# Tuning an antibody against a mollusc fatty acid-binding protein

The target is a brain-like fatty acid-binding protein from a mollusc, one of a family of small lipid carriers. The site spans a helical segment, several strands and their neighboring loops, mixing charged and nonpolar side chains with glycines that leave the backbone accessible.

Target sequence: MAGLQQFVGSWQETEKDGFEEMANALGLPADKKQMYQDAHTTISYAVSGDTVTINVGLVGAPGGRQFTFKLGEHYDSADLDGSPMKSLVNVEGDKLVEKHTNQNLHGAEMNIQRWIEGDKMMVKTTCNGLSMMSKYSKID

Starting antibody Fv: VH: QVQLVQSGAEVKKPGASVKVSCKAFGYLFKYAAIHWVRQAPGQGLEWVGWIFFGFGLARYAQKFQGRVTMTRDTSISTAYMELSRLRSDDTAVYYCARGILNLILYLDSWGQGTMVTVSS VL: DIQMTQSPSSVSASVGDRVTIACQASQYGNIEVNWYQQRPGKAPQLLIYKTSNLHSGVPSRFSGSGSGTDFTLTINSLQPEDFATYYCQQDLWTPLTFGGGTKLEIK

Predicted structure:
Amino acid sequence: MAGLQQFVGSWQETEKDGFEEMANALGLPADKKQMYQDAHTTISYAVSGDTVTINVGLVGAPGGRQFTFKLGEHYDSADLDGSPMKSLVNVEGDKLVEKHTNQNLHGAEMNIQRWIEGDKMMVKTTCNGLSMMSKYSKID
Amino acid sequence: QVQLVQSGAEVKKPGASVKVSCKAFGYLFKYAAIHWVRQAPGQGLEWVGWIFFGFGLARYAQKFQGRVTMTRDTSISTAYMELSRLRSDDTAVYYCARGILNLILYLDSWGQGTMVTVSS
Amino acid sequence: DIQMTQSPSSVSASVGDRVTIACQASQYGNIEVNWYQQRPGKAPQLLIYKTSNLHSGVPSRFSGSGSGTDFTLTINSLQPEDFATYYCQQDLWTPLTFGGGTKLEIK
């Protein structure tokens, strides 16, 4: 529970590292790579009892998507391209540990870890044995 | 704030192809997705697929896979849907509509529709 | 794919009436629902997004609610311009899927 409170609030992605290598390994066309490289995600966390609510958006875009879940229980979500996903989020020590499985791409898995360093949220994304890093700044 | 204007009605024979255009006027956000939705006479709404306008990635409903191609020309703010090997049950009004990637799957602007009639 | 079941298929009502239209999703999850109004011979227009948010310019007599698999559109104090067909649509993932429609007719 204490490990989850440190993430409460609103966050904006400010940096990516390793995206191009991951995108190349995943076979993304050049124009898709450029678009995803330039796009920056927003995410907010709220907690009520044992329920977590996240809002995911893009910097400069209207709206966003809300997902509500409990730690340790799978929930339905969607990838950026609308593909159905099953998602699972747990707290392990001071980290959020996430598994996201794309149901349309033969169960392709994306693993995400999130933790706090100073005033930044650090995010490690692993897919097909390749990893990338993102940094988020609090925006409240 | 975007207006979507579609090409005019088409009459086609079975086996032909049709290409419908959808031109955007006003603001078009760089992450915009143009959806294509059809409505057969007296029927409900059926999703055909979508294209991400900024970089041309398209995804299609499984039913249309192999018969539909969605493209766009960013220089004239126009999206296209081409449906091949037409059958009489492809007779419908074809709408284009705007969403924004996966973040916005509600369709906040619609074209006026293009009637496509397939008759022998 | 998520199937959306809409009821009733038609309803007759008078100006000033309160009308409620139901929409049910085929699976439980993080589903929200969008509602569209389609007047005869016209394109659909967005009415309500993300279950309960009125689209810009939509009169306050329209409201939406629901959670889980059960969603409703309510029109308070029905007006002549509200006679149209209404569609729900799930807002979770692709393919986008719509309810079968509810035709609202003047009594």
């Amino acid at each position: 529970m204490a490990g989850l409170q440190q993430f409460v609030g609103s966050w904006q992605e400010t940096e990516k590292d390793g995206f191009e290598e991951m995108a190349n390994a995943l076979g993304l066309p050049a124009d898709k790579k450029q678009m995803y490289q330039d796009a920056h995600t927003t995410i907010s966390y709220a907690v009520s009892g044992d329920t977590v609510t996240i809002n995911v958006g893009l910097v400069g875009a209207p709206g966003g998507r809300q997902f509500t879940f409990k730690l340790g229980e799978h929930y339905d979500s969607a990838d950026l391209d609308g593909s159905p996903m099953k998602s699972l989020v747990n707290v392990e020590g001071d980290k959020l540990v996430e598994k996201h499985t794309n149901q349309n791409l033969h169960g392709a898995e994306m693993n995400i870890q999130r933790w706090i360093e100073g005033d930044k949220m650090m995010v490690k994304t692993t897919c097909n044995g390749l990893s990338m890093m993102s940094k988020y700044s609090k925006i409240d | 704030q975007v207006q979507l204007v579609q090409s005019g009605a088409e009459v086609k024979k079975p086996g032909a192809s049709v290409k419908v255009s959808c031109k955007a006027f006003g603001y078009l956000f760089k992450y915009a997705a143009i959806h294509w939705v059809r409505q057969a006479p007296g029927q409900g709404l059926e999703w055909v697929g979508w294209i991400f306008f900024g970089f041309g990635l398209a995804r299609y409903a499984q039913k249309f896979q192999g018969r539909v191609t969605m493209t766009r020309d960013t220089s004239i703010s126009t999206a296209y849907m081409e449906l091949s090997r037409l059958r009489s049950d492809d007779t419908a009004v074809y709408y284009c509509a705007r969403g924004i990637l996966n973040l916005i799957l509600y369709l906040d602007s619609w074209g006026q529709g293009t009637m496509v009639t397939v008759s022998s | 794919d998520i199937q959306m079941t809409q009821s009733p298929s038609s309803v007759s009502a008078s100006v000033g009436d309160r009308v409620t239209i139901a929409c049910q999703a085929s699976q439980y999850g993080n589903i929200e629902v969008n509602w569209y109004q389609q007047r005869p011979g016209k394109a659909p227009q967005l009415l309500i997004y993300k279950t309960s948010n009125l689209h810009s310019g939509v009169p306050s007599r329209f409201s939406g609610s629901g959670s889980g698999t059960d969603f409703t559109l309510t029109i308070n104090s029905l007006q002549p311009e509200d006679f149209a067909t209404y569609y729900c649509q799930q807002d979770l993932w692709t393919p986008l899927t719509f309810g079968g429609g509810t035709k609202l007719e003047i009594k």

Binder residues carry H: for the heavy chain or L: for the light chain, and target residues have no prefix. Numbering runs sequentially along each chain, without an antibody numbering scheme. All structures and shifts in binding here are computed, not measured. Each trial modifies the running best and is compared with it.

## Trial 1: H:F55Y/L:N30T

In this model, H:F55Y/L:N30T appears to leave the antibody worse at binding the target. In the starting design, H:F55 in CDR-H2 rests against helix residues D31 and M35. L:N30 in CDR-L1 lies against F67 and hydrogen-bonds to the backbone of T68 and D76. Threonine may be too short to make those bonds, but the variant cannot be placed reliably, and this trial does not separate the changes.

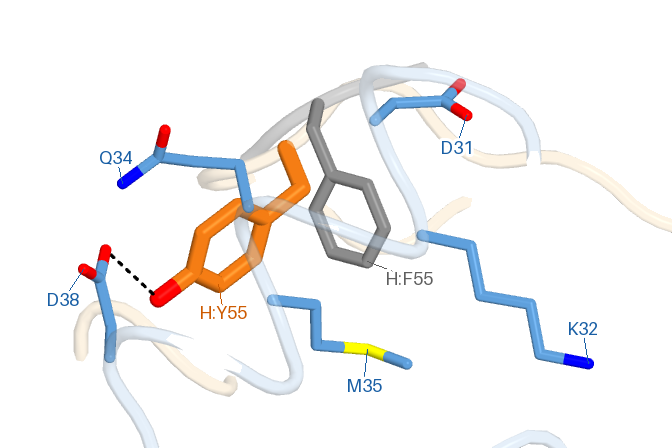
H:F55Y near D31, M35 and D38, with the old side chain gray, the new one orange and target residues blue. Throughout, dashed lines are the polar contacts of just the one model drawn; only those that persist from model to model count as bonds in the text.

## Trial 2: L:G29K/L:T94H

What L:G29K/L:T94H does, basically, is sharply reduce predicted binding. L:G29 in CDR-L1 only grazes D76, while L:T94 in CDR-L3 bonds to the G82 backbone through both its backbone and its side chain. Both changes add bulk close to the target, so crowding is plausible, though there is no dependable structure to show it.

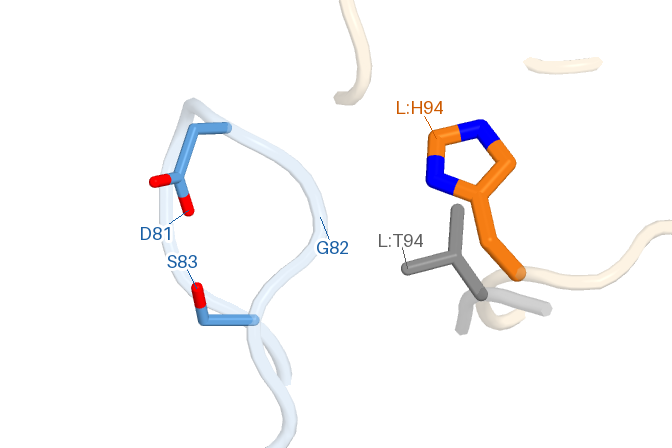
L:T94H beside D81, G82 and S83.

## Trial 3: H:F29Y

When H:F29Y is introduced into the running best, predicted binding is left essentially unchanged. This CDR-H1 ring shifts from G60 and A61 to P62 on the same target loop. The added hydroxyl finds no hydrogen-bond partner on the target, which may be why it brings no benefit. Phenylalanine stays.

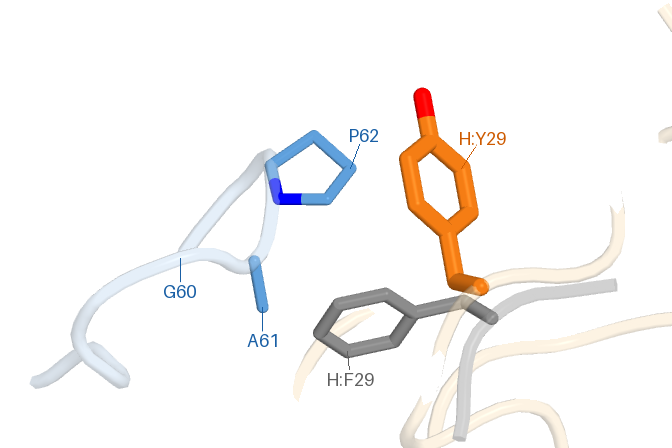
H:F29Y beside G60, A61 and P62.

## Trial 4: H:N102E/L:N30F

As a result of H:N102E/L:N30F, much of the predicted affinity is lost. H:N102 in CDR-H3 nestles against D79, L80 and G82, hydrogen-bonding to R65 and to the backbone of D79 and L80. Glutamate would bring negative charge near D79 and D81, while phenylalanine cannot reproduce the side-chain bonds of L:N30. Either could hurt, and the variant's position remains uncertain.

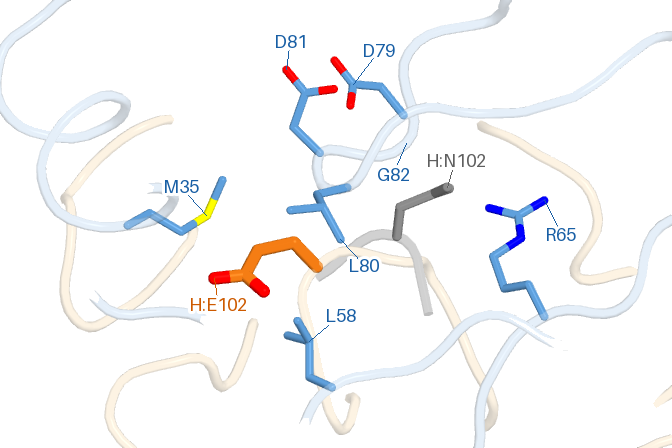
H:N102E among R65, D79, L80, D81 and G82.

## Trial 5: L:W93R

In this model, L:W93R appears to make the antibody a weaker binder. The CDR-L3 tryptophan lies against D76 and P84. Arginine could in principle pair with D76, but no reliable arrangement emerges. The broad ring probably offers this surface more than a flexible, charged chain does.

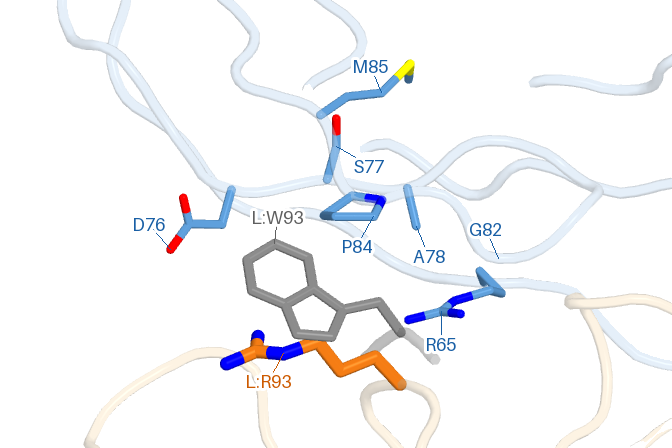
L:W93R near R65, D76 and P84.

## Trial 6: L:N30S

What L:N30S does is reduce predicted binding. Asparagine's amide can both donate and accept hydrogen bonds, and here it bridges the backbone of T68 and D76. Serine's contacts are unresolved, but it is probably too short to span that gap.

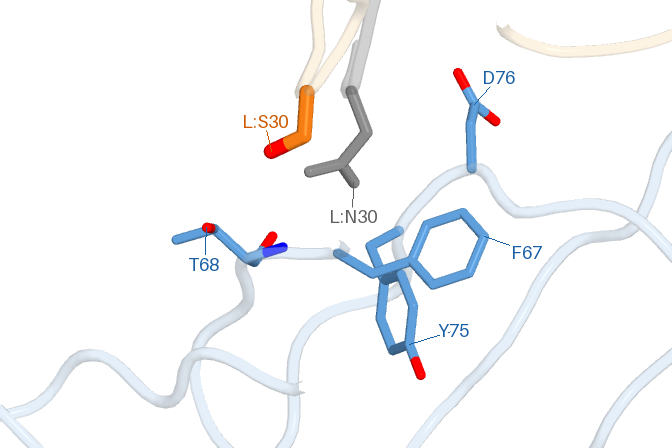
L:N30S near F67, T68 and D76, with the variant laid onto the earlier design's pose.

## Trial 7: L:T94L

When L:T94L is introduced, predicted binding improves. The backbone-to-backbone bond with G82 survives, and threonine's side-chain bond gives way to leucine packing against that glycine. A hydroxyl must shed water to bond at an interface, so covering this spot with a nonpolar group may be the better trade. This variant becomes the running best.

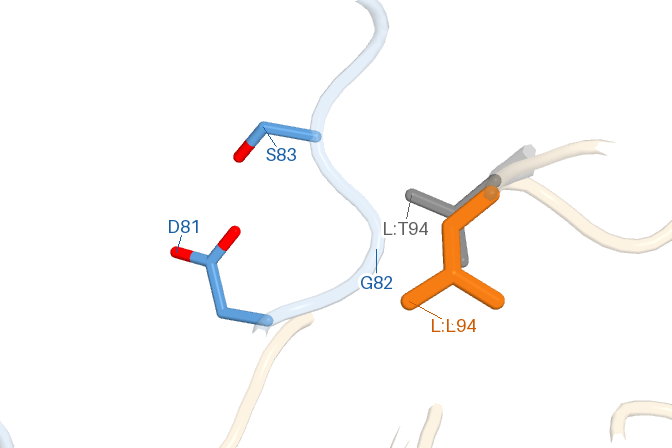
L:T94L beside D81, G82 and S83.

## Trial 8: L:N30Y

As a result of L:N30Y, computed affinity falls steeply. The variant has no trustworthy placement. Tyrosine can hydrogen-bond, but its hydroxyl sits beyond a large ring that probably cannot fit where the compact amide links T68 and D76.

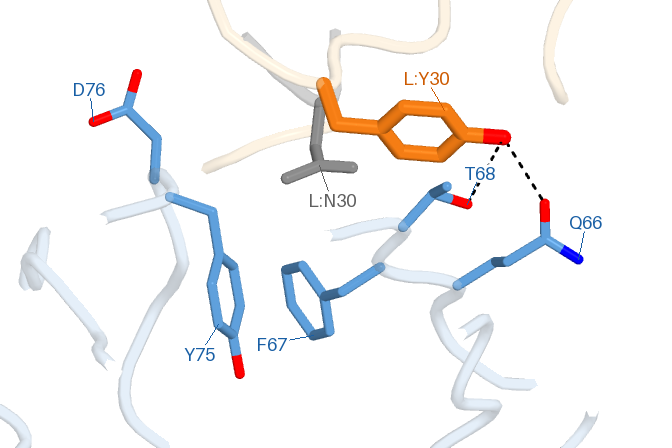
L:N30Y among Q66, F67, T68, Y75 and D76.

## Trial 9: L:G29R

In this model, L:G29R appears to leave the antibody far worse at binding. Glycine's glancing contact with D76 does not explain so large a loss, and arginine's contacts are unknown. The loop may need glycine's small size or backbone freedom to position neighboring L:N30, which would also fit the lysine variant in trial 2.

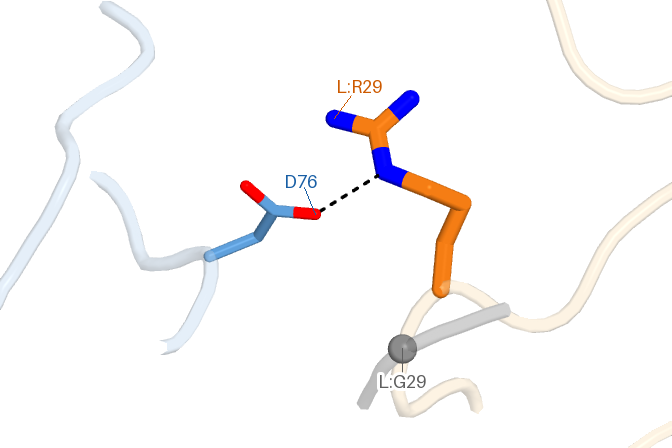
L:G29R beside D76.

## Trial 10: H:N102H/L:L94N

The net effect of H:N102H/L:L94N is to reduce predicted binding. Histidine touches M35 and bonds to the L80 backbone, but the bonds to R65 and D79 disappear. Nearby contacts shift too, with H:L101 moving from L80 to A61.

L:N94 keeps the backbone bond to G82 and swaps leucine's packing for a bond to the D81 backbone. The new contacts apparently fail to replace the old, though neither change can be blamed alone.

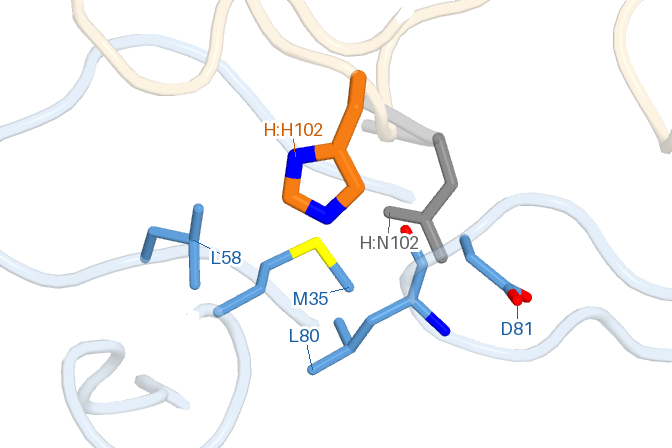
H:N102H near M35, L58, L80 and D81, with the old binder laid onto the new pose.

## Trial 11: H:F55Y/H:L57Y

When H:F55Y/H:L57Y is introduced into the running best, modelled binding improves. H:Y55 keeps the contacts that phenylalanine now makes with Q34, M35 and D38, and adds a hydrogen bond to D38. Its CDR-H2 neighbor H:Y57 retains leucine's contacts with D31 and K32, leaves M35, and reaches over to bond with D81.

Tyrosine seems suited to this patch, offering a ring for the helix and a hydroxyl for an aspartate. Both changes are carried forward and share the credit. Since H:F55Y also appears in trial 1, L:N30T becomes the likelier cause of that loss.

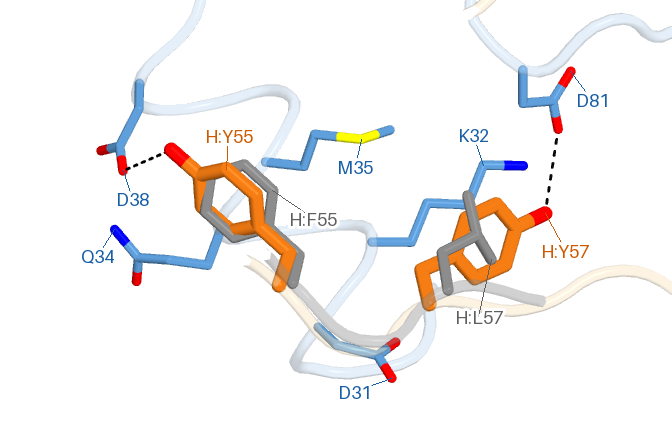
H:F55Y/H:L57Y with D31, K32, Q34, M35, D38 and D81.

## Trial 12: L:L94F

As a result of L:L94F, predicted affinity drops. Phenylalanine preserves the G82 contacts and also touches D81. However, H:R59 loses its bond to the D81 backbone, H:N102 loses its backbone bond to L80, and H:L103 trades G64 for L80. The larger ring may gain local contact by unsettling the heavy chain's fit. Leucine stays.

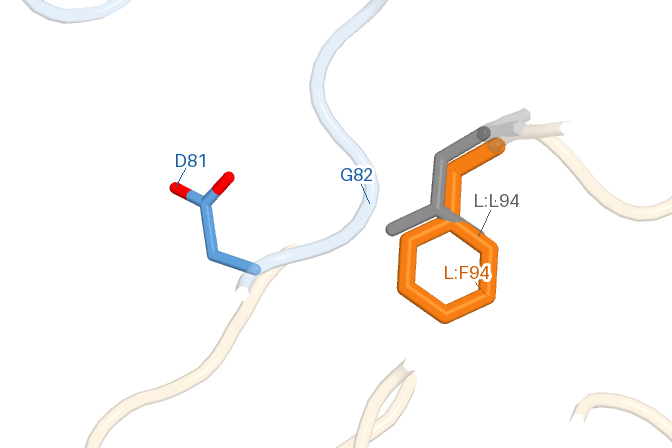
L:L94F beside D81 and G82.

## Trial 13: L:N30F

In this model, L:N30F alone appears to make binding much weaker. Asparagine's contacts with F67, T68 and D76 vanish, and the ring finds no lasting replacement. The salt bridge between L:D91 and R65 goes too. This change could therefore account for trial 4, leaving the effect of H:N102E unknown.

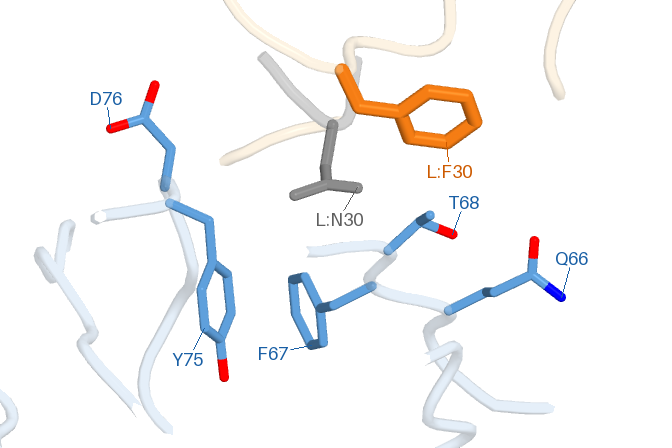
L:N30F near F67, T68, Y75 and D76.

## Trial 14: H:L103V/H:I104V

What H:L103V/H:I104V does, basically, is leave predicted binding as it was. In CDR-H3, H:V103 keeps leucine's contacts with G57, L58 and G64 and adds G63. H:V104 only brushes P62 and G63, where isoleucine sits against G63.

Elsewhere, H:N102 gains a bond to R65 but loses its backbone bond to L80, and L:D91 loses its salt bridge with R65. Gains and losses seem to cancel, and the valines are not kept.

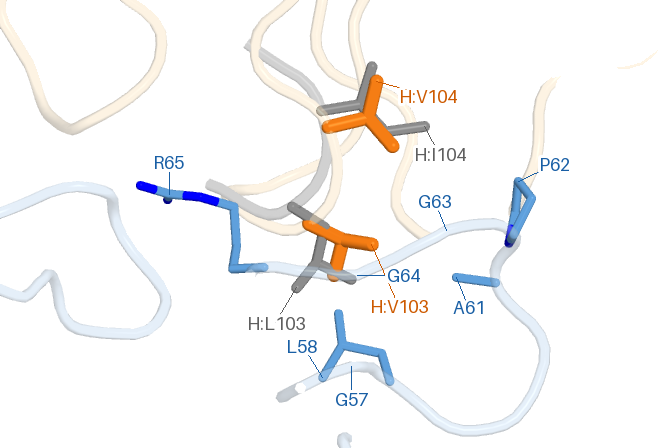
H:L103V/H:I104V near G57, L58, P62, G63 and G64.

## Trial 15: L:L92Y

When L:L92Y is introduced, predicted binding is greatly weakened. This CDR-L3 leucine bonds to R65 through its backbone, which tyrosine could also do, so that contact alone does not explain the loss. The ring may crowd the area, but the modelled complex is too uncertain to tell.

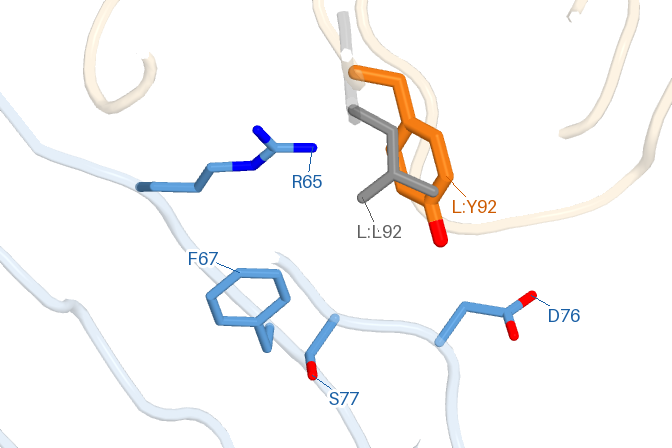
L:L92Y near R65, F67, D76 and S77.

## Trial 16: H:L103Y

As a result of H:L103Y, predicted affinity is neither appreciably gained nor lost. Tyrosine leaves G57, L58 and G64 for R65, D79 and L80, while H:L101 picks up L58. The new packing may offset the bonds lost from H:N102 to R65 and D79, and from H:R59 to D81. The running best keeps leucine.

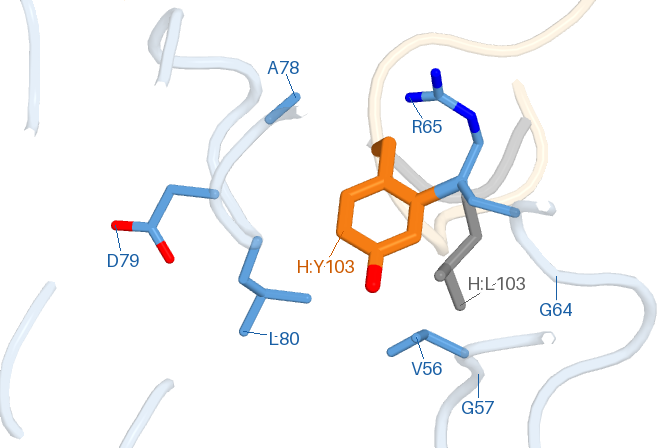
H:L103Y among G57, G64, R65, D79 and L80.

## Trial 17: H:F52I

In this model, H:F52I appears to leave the antibody far better at binding the target. At this CDR-H2 position, both side chains touch M35, and the differences turn up in CDR-H3. H:L103 gains a backbone-to-backbone bond with G64 and contact with L80, while H:N102 settles against R65 and releases its bond to D79. The smaller isoleucine may give CDR-H3 room to seat more closely. The change is kept.

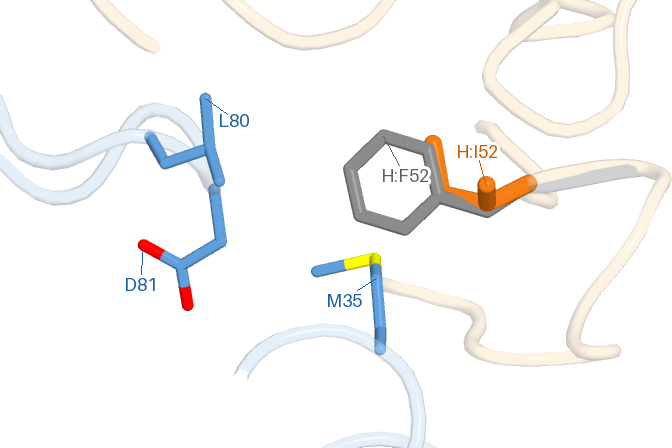
H:F52I near M35, L80 and D81.

## The final design

The overall best carries H:F52I/H:F55Y/H:L57Y/L:T94L. It is predicted to bind far better than the start, and its interface is modelled with confidence.

Final sequence: VH: QVQLVQSGAEVKKPGASVKVSCKAFGYLFKYAAIHWVRQAPGQGLEWVGWIIFGYGYARYAQKFQGRVTMTRDTSISTAYMELSRLRSDDTAVYYCARGILNLILYLDSWGQGTMVTVSS VL: DIQMTQSPSSVSASVGDRVTIACQASQYGNIEVNWYQQRPGKAPQLLIYKTSNLHSGVPSRFSGSGSGTDFTLTINSLQPEDFATYYCQQDLWLPLTFGGGTKLEIK

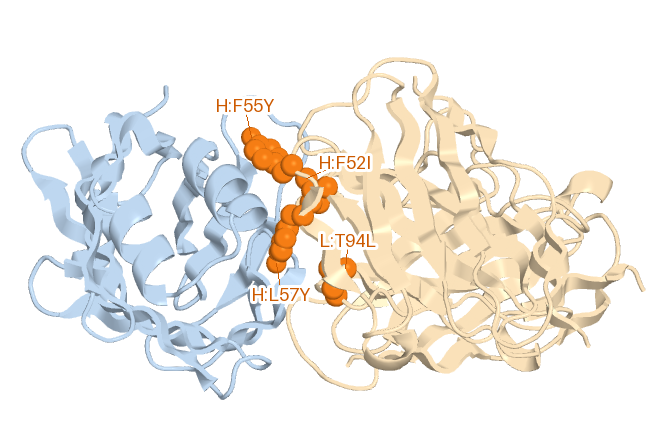
The whole final complex, with the target pale blue, the binder pale orange and side chains that differ from the start as orange spheres.

## What this target wants from a binder

Along the helix, the predictions favor a compact nonpolar side chain, H:I52, against M35. They also favor H:Y55 and H:Y57 as a pair, with rings that cover the helix and hydroxyls that can reach D38 and D81.

Elsewhere, much of the modelled interface depends on the target's backbone. L:N30 bridges T68 and D76, and every replacement tried, smaller or aromatic, comes with weaker predicted binding. H:N102 bonds to R65 and L80 and looks worth keeping, though it is never changed alone. At G82, the medium-sized nonpolar L:L94 is favored over threonine or phenylalanine, while the surface at D76 and P84 favors the ring of L:W93 over arginine.

H:F29, H:L103 and H:I104 tolerate the nonpolar or aromatic replacements tried, without clear gain. The light chain is less forgiving: the predictions favor avoiding long, positively charged side chains at L:G29 and L:W93, and aromatic rings at L:N30, L:L92 and L:L94.